User: Which surface of the target, a DUF488 family protein from Oceanospirillaceae, does this minibinder cover?
Target: MPKSVDAIEGNMGTIFTIGYEGSTPDLFVKTLQQHDVEILLDIREFAISRKKGFSKNQLKDLLMRGGIGYRHERQLGSPKDVRKRLYESKDYKAFFEEYDEYLKSQKALLATIGTEIDCNFALMCFEKDVLTCHRKSVARELSLLTGSSVRHLSVK
Starting binder: QKMTKAELDAFVEDLLQKFAEMGPKEKRERKEKYLEMLKEALDNLGEPPTEDEVTDEEDINNFEEDLDDLINQ

Here is the predicted structure of the unmutated complex.
């Protein structure tokens, strides 16, 4: 039985997810570096934050200095109206039903991402807990399209 | 009654959504007004930023960068 070499196995990178709630910019970048993440996909509808370092251009600059590419995929964000209904109802089941239906309209974009990215990458949104964030839905769909494994990261 | 941080966040997203829907000429014409609307909202905020949050000036700068990105897309 021939043995594979690591360089021959797997053209597809691992799909990571990460939230920046409760983190610092340095620890956030360090966590990504420790897992050999090469590209961060920012899937916030609006890439602005009152938390230092996490608005789009500041985050992009920090990542690039750490050797990590940045893409903002606004169309993968949970729509503002869907987030408002979650805030009012606290109904996460309804939130994911609405978001997953919306995500069906983004299949062409997901397919494009799946063909363009051939390295380890991370889907980013705010929430510390992946179970409350749309990034788990995006990761699942990309994993189904590409066969790549998913790992959910936590920043200390 | 002062504005909460959650209300400020929602207000900022409303502004960005409305700005994104404008045509290129209107965006350029209204940019300064949108900056002033954020400045006024920050003046009405009921609690100061914590240590890990941006200052008002940083918040304004980040918002302006987003407006500029929307103008130049």

Reply: It covers a positively charged patch around a loop bearing the target's Phe46, Ile48 and Arg50. The binder's first and third helices flank the hydrophobic pair, while its own loop forms backbone hydrogen bonds with the target's Arg50 and Lys52. All structures and outcomes here are computed, and none is measured.

User: What does Glu13Leu do to the starting binder?

Reply: Predicted binding is about the same. In the first helix, Glu13 lies against the target's Phe46 and Lys80 and forms a salt bridge with its Arg83. Leucine keeps only Phe46, which the binder's Ala20 now also meets. Hydrophobic contact may offset the lost charge pair. The start remains the running best.

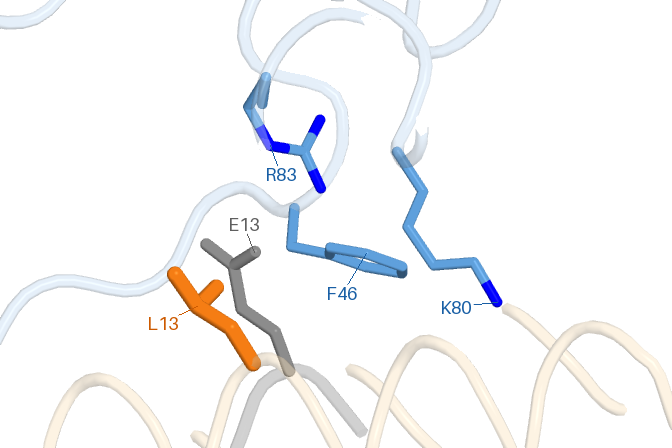
Glu13Leu beside the target's Phe46, Lys80 and Arg83, with the old side chain gray, the new one orange and target residues blue. The close-ups each come from a single predicted structure, whose polar contacts are dashed; only those that persist from model to model count as bonds in the text.

User: And Ala6Lys/Gln17Asn?

Reply: This design outperforms the start in silico and becomes the running best. Position 6 makes no lasting contact either way. Further along the first helix, Gln17 rests on the target's Phe46, whereas the shorter Asn17 meets its Lys80 and hydrogen-bonds to its Arg83. The binder's Ala20 and Leu70 now reach Phe46, and Glu21 replaces Asp14 as the partner of Lys80. This pair alone cannot show which mutation helps.

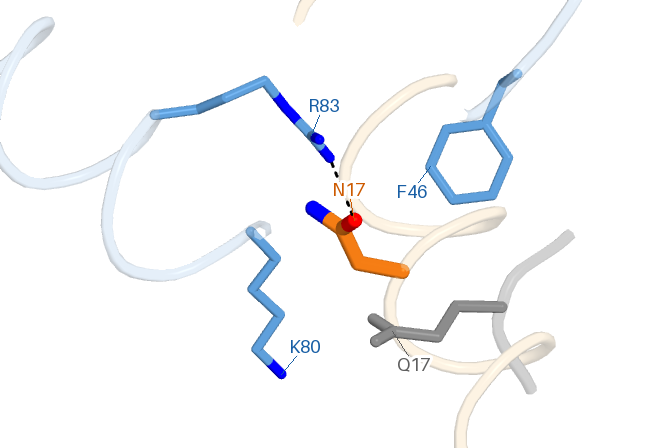
Gln17Asn with the target's Phe46, Lys80 and Arg83.

User: What happens with Ala20Tyr?

Reply: Predicted binding is much weaker, so alanine stays. Ala20 fits against the target's Phe46, but tyrosine lies against its Arg74 instead. The binder also loses Leu70's contact with Phe46 and Asn17's hydrogen bond, suggesting that the ring is too bulky here.

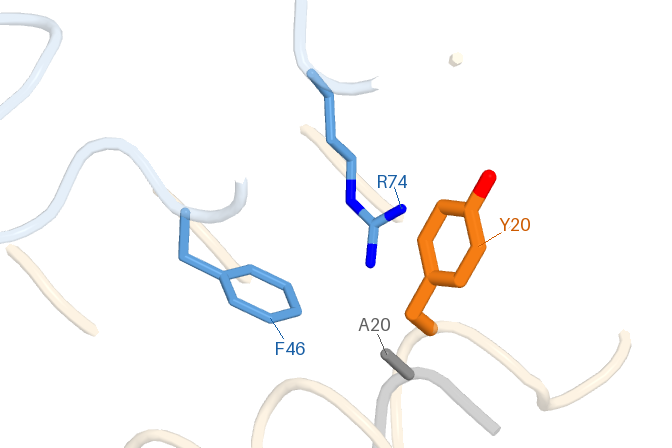
Ala20Tyr with the target's Phe46 and Arg74.

User: How about Glu65Asp, in the third helix?

Reply: It ties with the running best in silico and is not kept. The shorter acid loses its packing against the target's Asn57 but still hydrogen-bonds to it, which may be enough.

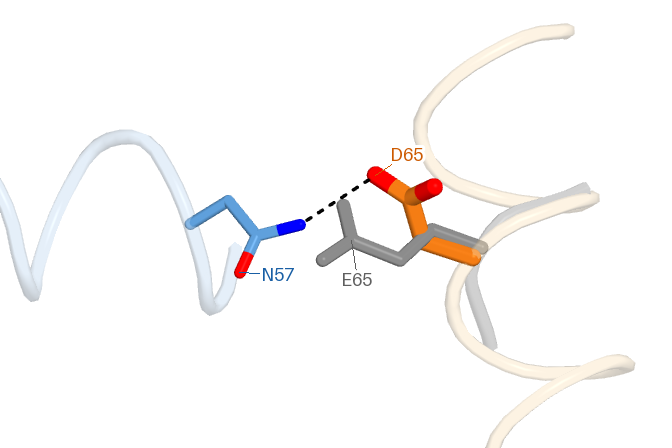
Glu65Asp beside the target's Asn57.

User: And Ala10Gln?

Reply: Predicted binding hardly moves, and alanine stays. Ala10 has no stable contact, and glutamine only grazes the target's Tyr87.

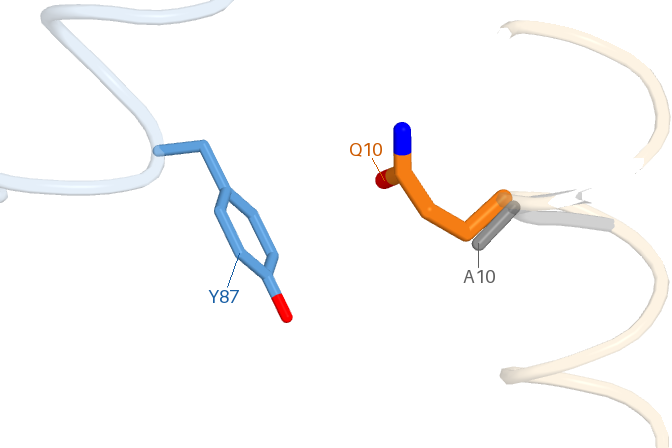
Ala10Gln near the target's Tyr87.

User: What about Glu53Asp/Phe63Leu?

Reply: The pair underperforms in silico and is dropped. In the binder's loop, Glu53 forms a salt bridge with the target's Arg50, which the shorter aspartate merely brushes. In the third helix, leucine retains Phe63's contact with the target's Ile48. The binder's Glu58 and Asp59 gain salt bridges, apparently without compensating. Either mutation could be responsible.

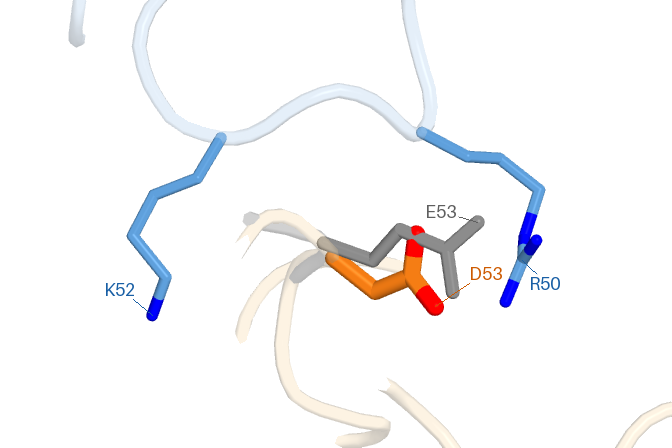
Glu53Asp with the target's Arg50 and Lys52.

User: How does Glu51Gly fare?

Reply: It underperforms by a wide margin in silico and is discarded. Both residues only skim the target's Lys52, so direct contacts do not explain this. Glycine may loosen the binder's loop; farther away, Asn17 loses its hydrogen bond and Ala20 leaves the target's Phe46.

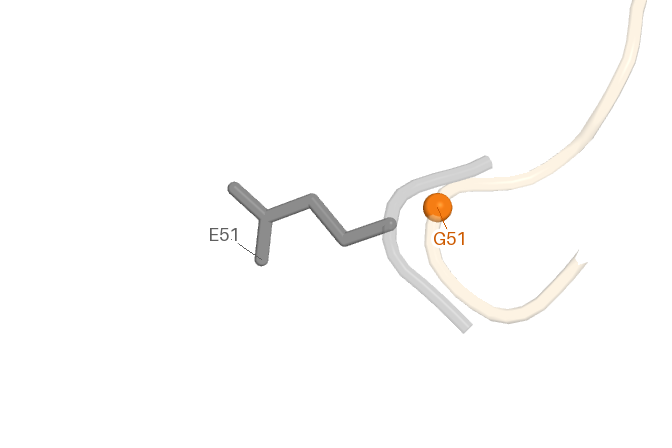
Glu51Gly, with no target residue close enough to draw.

User: And Glu21Tyr/Glu58Pro?

Reply: Predicted binding is far weaker, and neither is kept. The binder's Glu21 pairs with the target's Lys80, while its Glu58 scarcely reaches the target's Lys52. The variant cannot be placed reliably, so its contacts are unknown. Removing the charge could hurt, as could proline in the third helix.

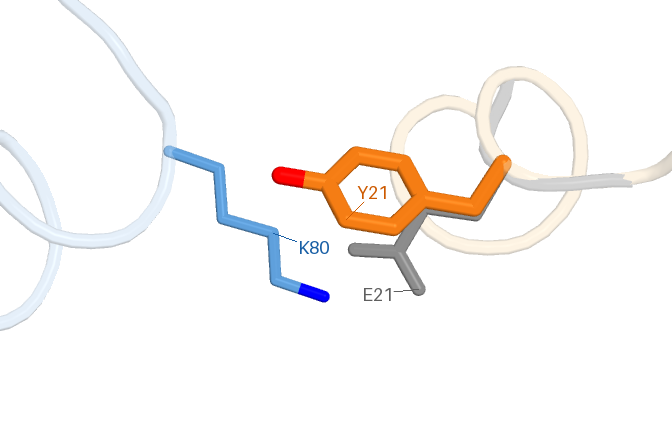
Glu21Tyr near the target's Lys80, with the variant laid onto the earlier design's pose.

User: What does Asp59Phe do?

Reply: Predicted binding is stronger, making this the running best. In the third helix, Asp59 hardly reaches the target's Arg50, whereas phenylalanine lies across its Ile48, Ser49 and Arg50. The ring probably buries isoleucine and the flat surface of arginine better than a small acid can. The binder's loop also gains contact, with Glu51 making a backbone hydrogen bond to the target's Lys52 and Glu53 settling against Arg50.

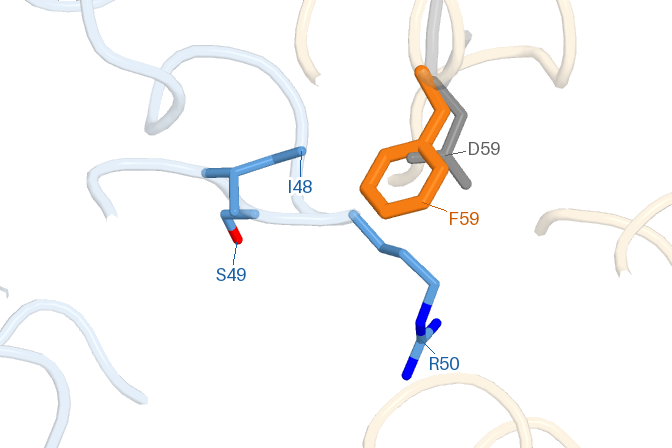
Asp59Phe with the target's Ile48, Ser49 and Arg50.

User: What about Ala10Gln/Ala20Tyr on that background?

Reply: This design underperforms in silico and is set aside. Gln10 only brushes the target's Lys80 and Tyr87, while Tyr20 again trades the target's Phe46 for Arg74. The binder's Asn17 and Glu21 lose their polar links. The earlier single mutations point to tyrosine as the likelier cause.

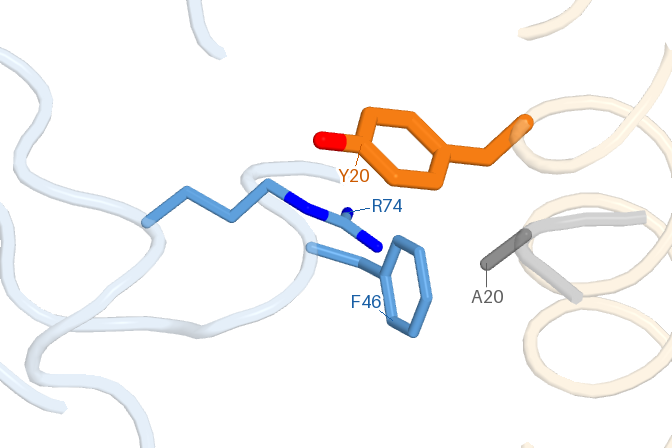
Ala20Tyr with the target's Phe46 and Arg74.

User: And Ala10Gln alone, now that the binder has Phe59?

Reply: Predicted binding is essentially unchanged, so it is not adopted. Neither side chain holds a contact with the target.

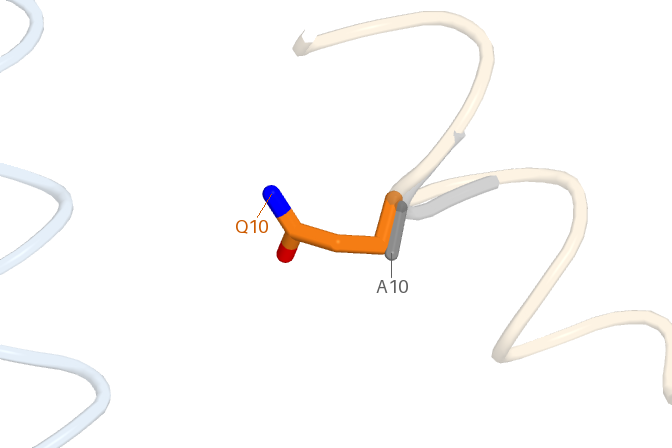
Ala10Gln, with no target residue near enough to show.

User: How about Ala10Gln/Asp66Gln?

Reply: The pair draws level in silico, leaving the running best in place. Position 10 still makes no lasting contact. In the third helix, Asp66 forms a salt bridge with the target's Arg74. Glutamine instead nestles against the target's Phe46, Ala47 and Ile48 and hydrogen-bonds to the Ala47 backbone, seemingly an even trade.

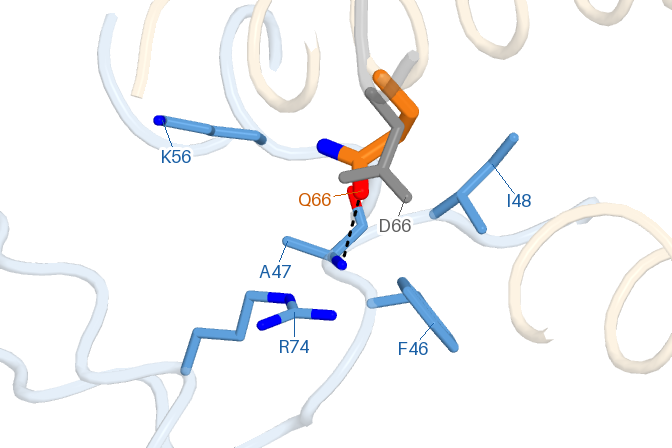
Asp66Gln among the target's Phe46, Ala47, Ile48, Lys56 and Arg74.

User: What does Ala20Tyr do by itself on this running best?

Reply: Predicted binding is weaker, and alanine stays. Tyrosine again meets the target's Arg74 in place of Phe46, and the binder loses Asn17's hydrogen bond and Glu21's salt bridge. New contacts from its Lys6, Glu13 and Asp14 suggest that the first helix shifts to accommodate the ring.

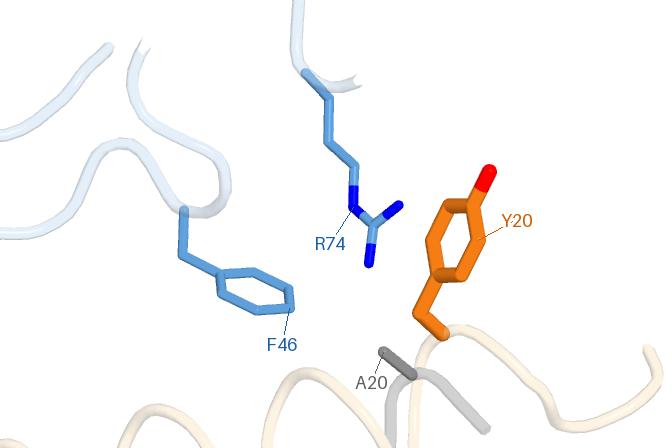
Ala20Tyr beside the target's Phe46 and Arg74.

User: And Phe11Tyr/Ala20Tyr?

Reply: It underperforms in silico and is not kept. Position 11 has no stable target contact with either ring. Tyr20 moves from the target's Phe46 to Arg74, which loses its salt bridge with the binder's Asp66, and Asn17's hydrogen bond goes too. Tyr20 alone could account for the decline.

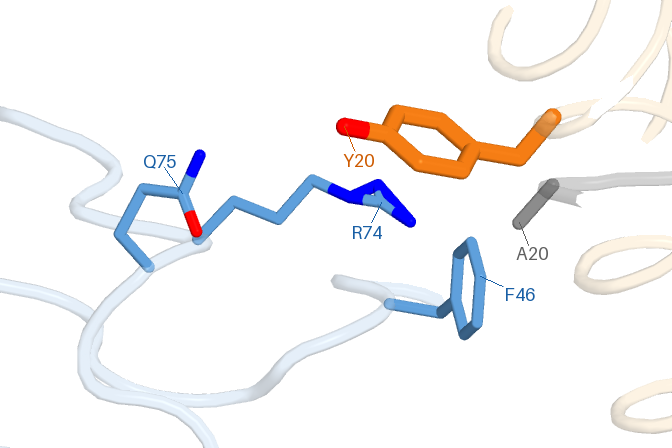
Ala20Tyr with the target's Phe46, Arg74 and Gln75.

User: What about Leu16Glu/Asn62Ser?

Reply: Predicted binding is similar, and the running best stands. Glu16 rests on the target's Phe46 as leucine does, perhaps through its methylene groups. Ser62 keeps Asn62's contact with the target's Ile48 but loses the hydrogen bonds to its Ser55 and Gln58. Those bonds appear dispensable, at least in this pairing.

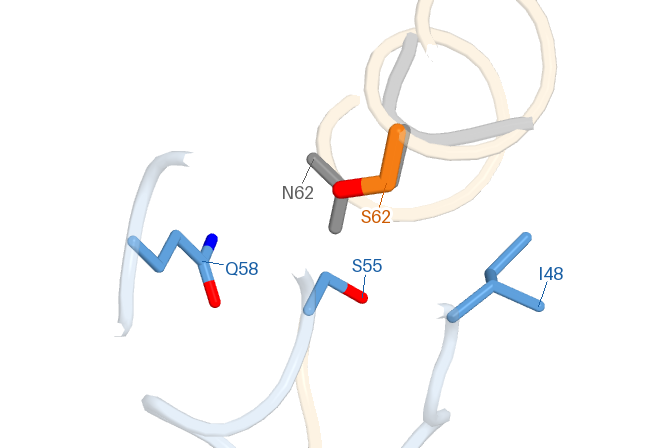
Asn62Ser with the target's Ile48, Ser55 and Gln58.

User: How does Lys5Gln/Phe63Leu compare?

Reply: Its predicted binding is weaker, so both are dropped. The binder's Lys5 lies against the target's Arg50 despite their like charges, and glutamine nearly loses that contact. Arg50 gives up its salt bridges with the binder's Asp9 and Glu53, pairing with Asp56 instead. Leu63 still meets the target's Ile48. Lysine may help position the arginine, but the smaller residue at 63 could also be the cause.

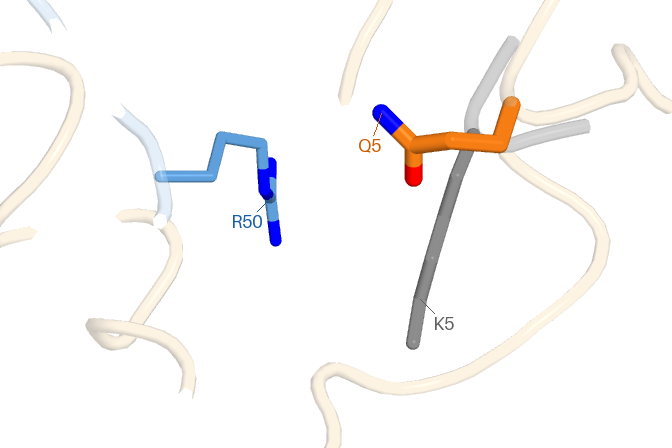
Lys5Gln beside the target's Arg50.

User: And Asn17Gln, restoring the starting residue?

Reply: The reversal underperforms in silico, so asparagine stays. Glutamine returns to the target's Phe46, abandoning its Lys80 and Arg83. The binder's Ala20 loses Phe46, and its Glu21 and Asp66 lose their salt bridges. This isolates a benefit from Asn17, probably because the shorter amide bonds to Arg83 while leaving room around Phe46.

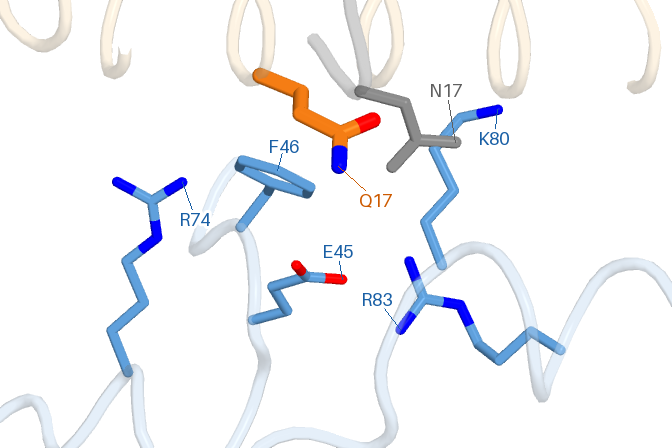
Asn17Gln with the target's Glu45, Phe46, Arg74, Lys80 and Arg83.

User: What about Asp66Gln alone?

Reply: It matches the running best in silico and is not adopted. The salt bridge to the target's Arg74 again gives way to packing along its Phe46, Ala47 and Ile48 and a hydrogen bond to the Ala47 backbone.

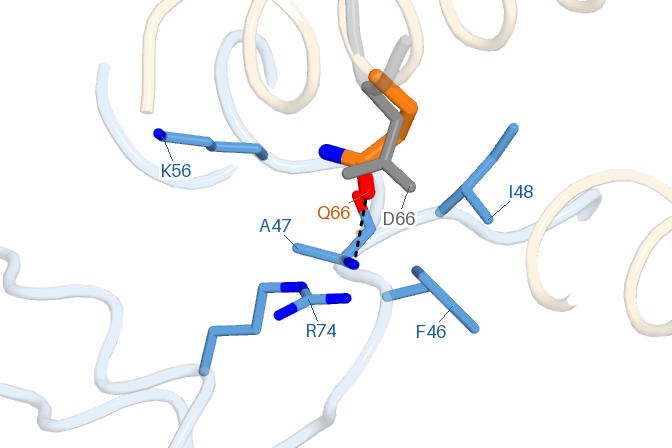
Asp66Gln with the target's Phe46, Ala47, Ile48, Lys56 and Arg74.

User: Which design is best overall?

Reply: The one carrying Ala6Lys/Gln17Asn/Asp59Phe. Its predicted binding is much stronger than the start's, and its interface is modelled with confidence.
Final binder: QKMTKKELDAFVEDLLNKFAEMGPKEKRERKEKYLEMLKEALDNLGEPPTEDEVTDEEFINNFEEDLDDLINQ

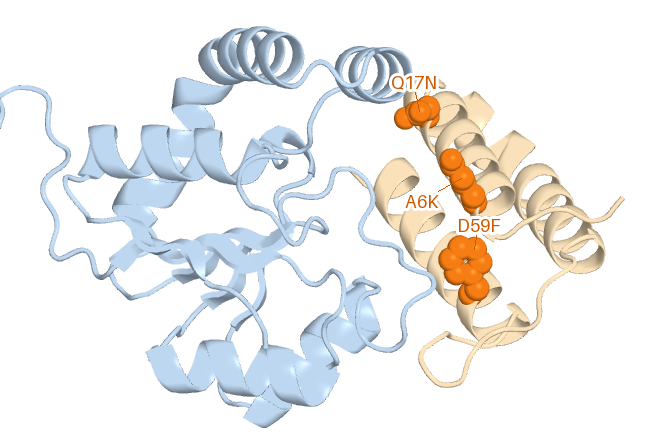
The final complex, with the target pale blue, the binder pale orange and side chains that differ from the start as orange spheres.

User: So what does this target want from a binder?

Reply: The predictions favor close cover of its hydrophobic loop residues. That means an aromatic ring at binder position 59, across the target's Ile48 and Arg50, with Phe63 alongside. Around the target's Phe46, they favor a small residue at binder position 20, with Leu16 and Leu70 nearby, and a short amide at 17 reaching the target's Arg83.

Acids complement the basic rim: the binder's Asp9 and Glu53 pair with the target's Arg50, Glu13 with Arg83, Glu21 with Lys80, Asp66 with Arg74 and Asp69 with Lys56. Not all are essential, since binder positions 13 and 66 tolerate neutral replacements that pack instead. The binder's loop should keep its backbone hydrogen bonds to the target's Arg50 and Lys52.

In the binder, the predictions argue against tyrosine at 20, glutamine at 17 and glycine at 51. Glu21Tyr/Glu58Pro and both pairs containing Phe63Leu are also disfavored, though the individual mutations remain untested.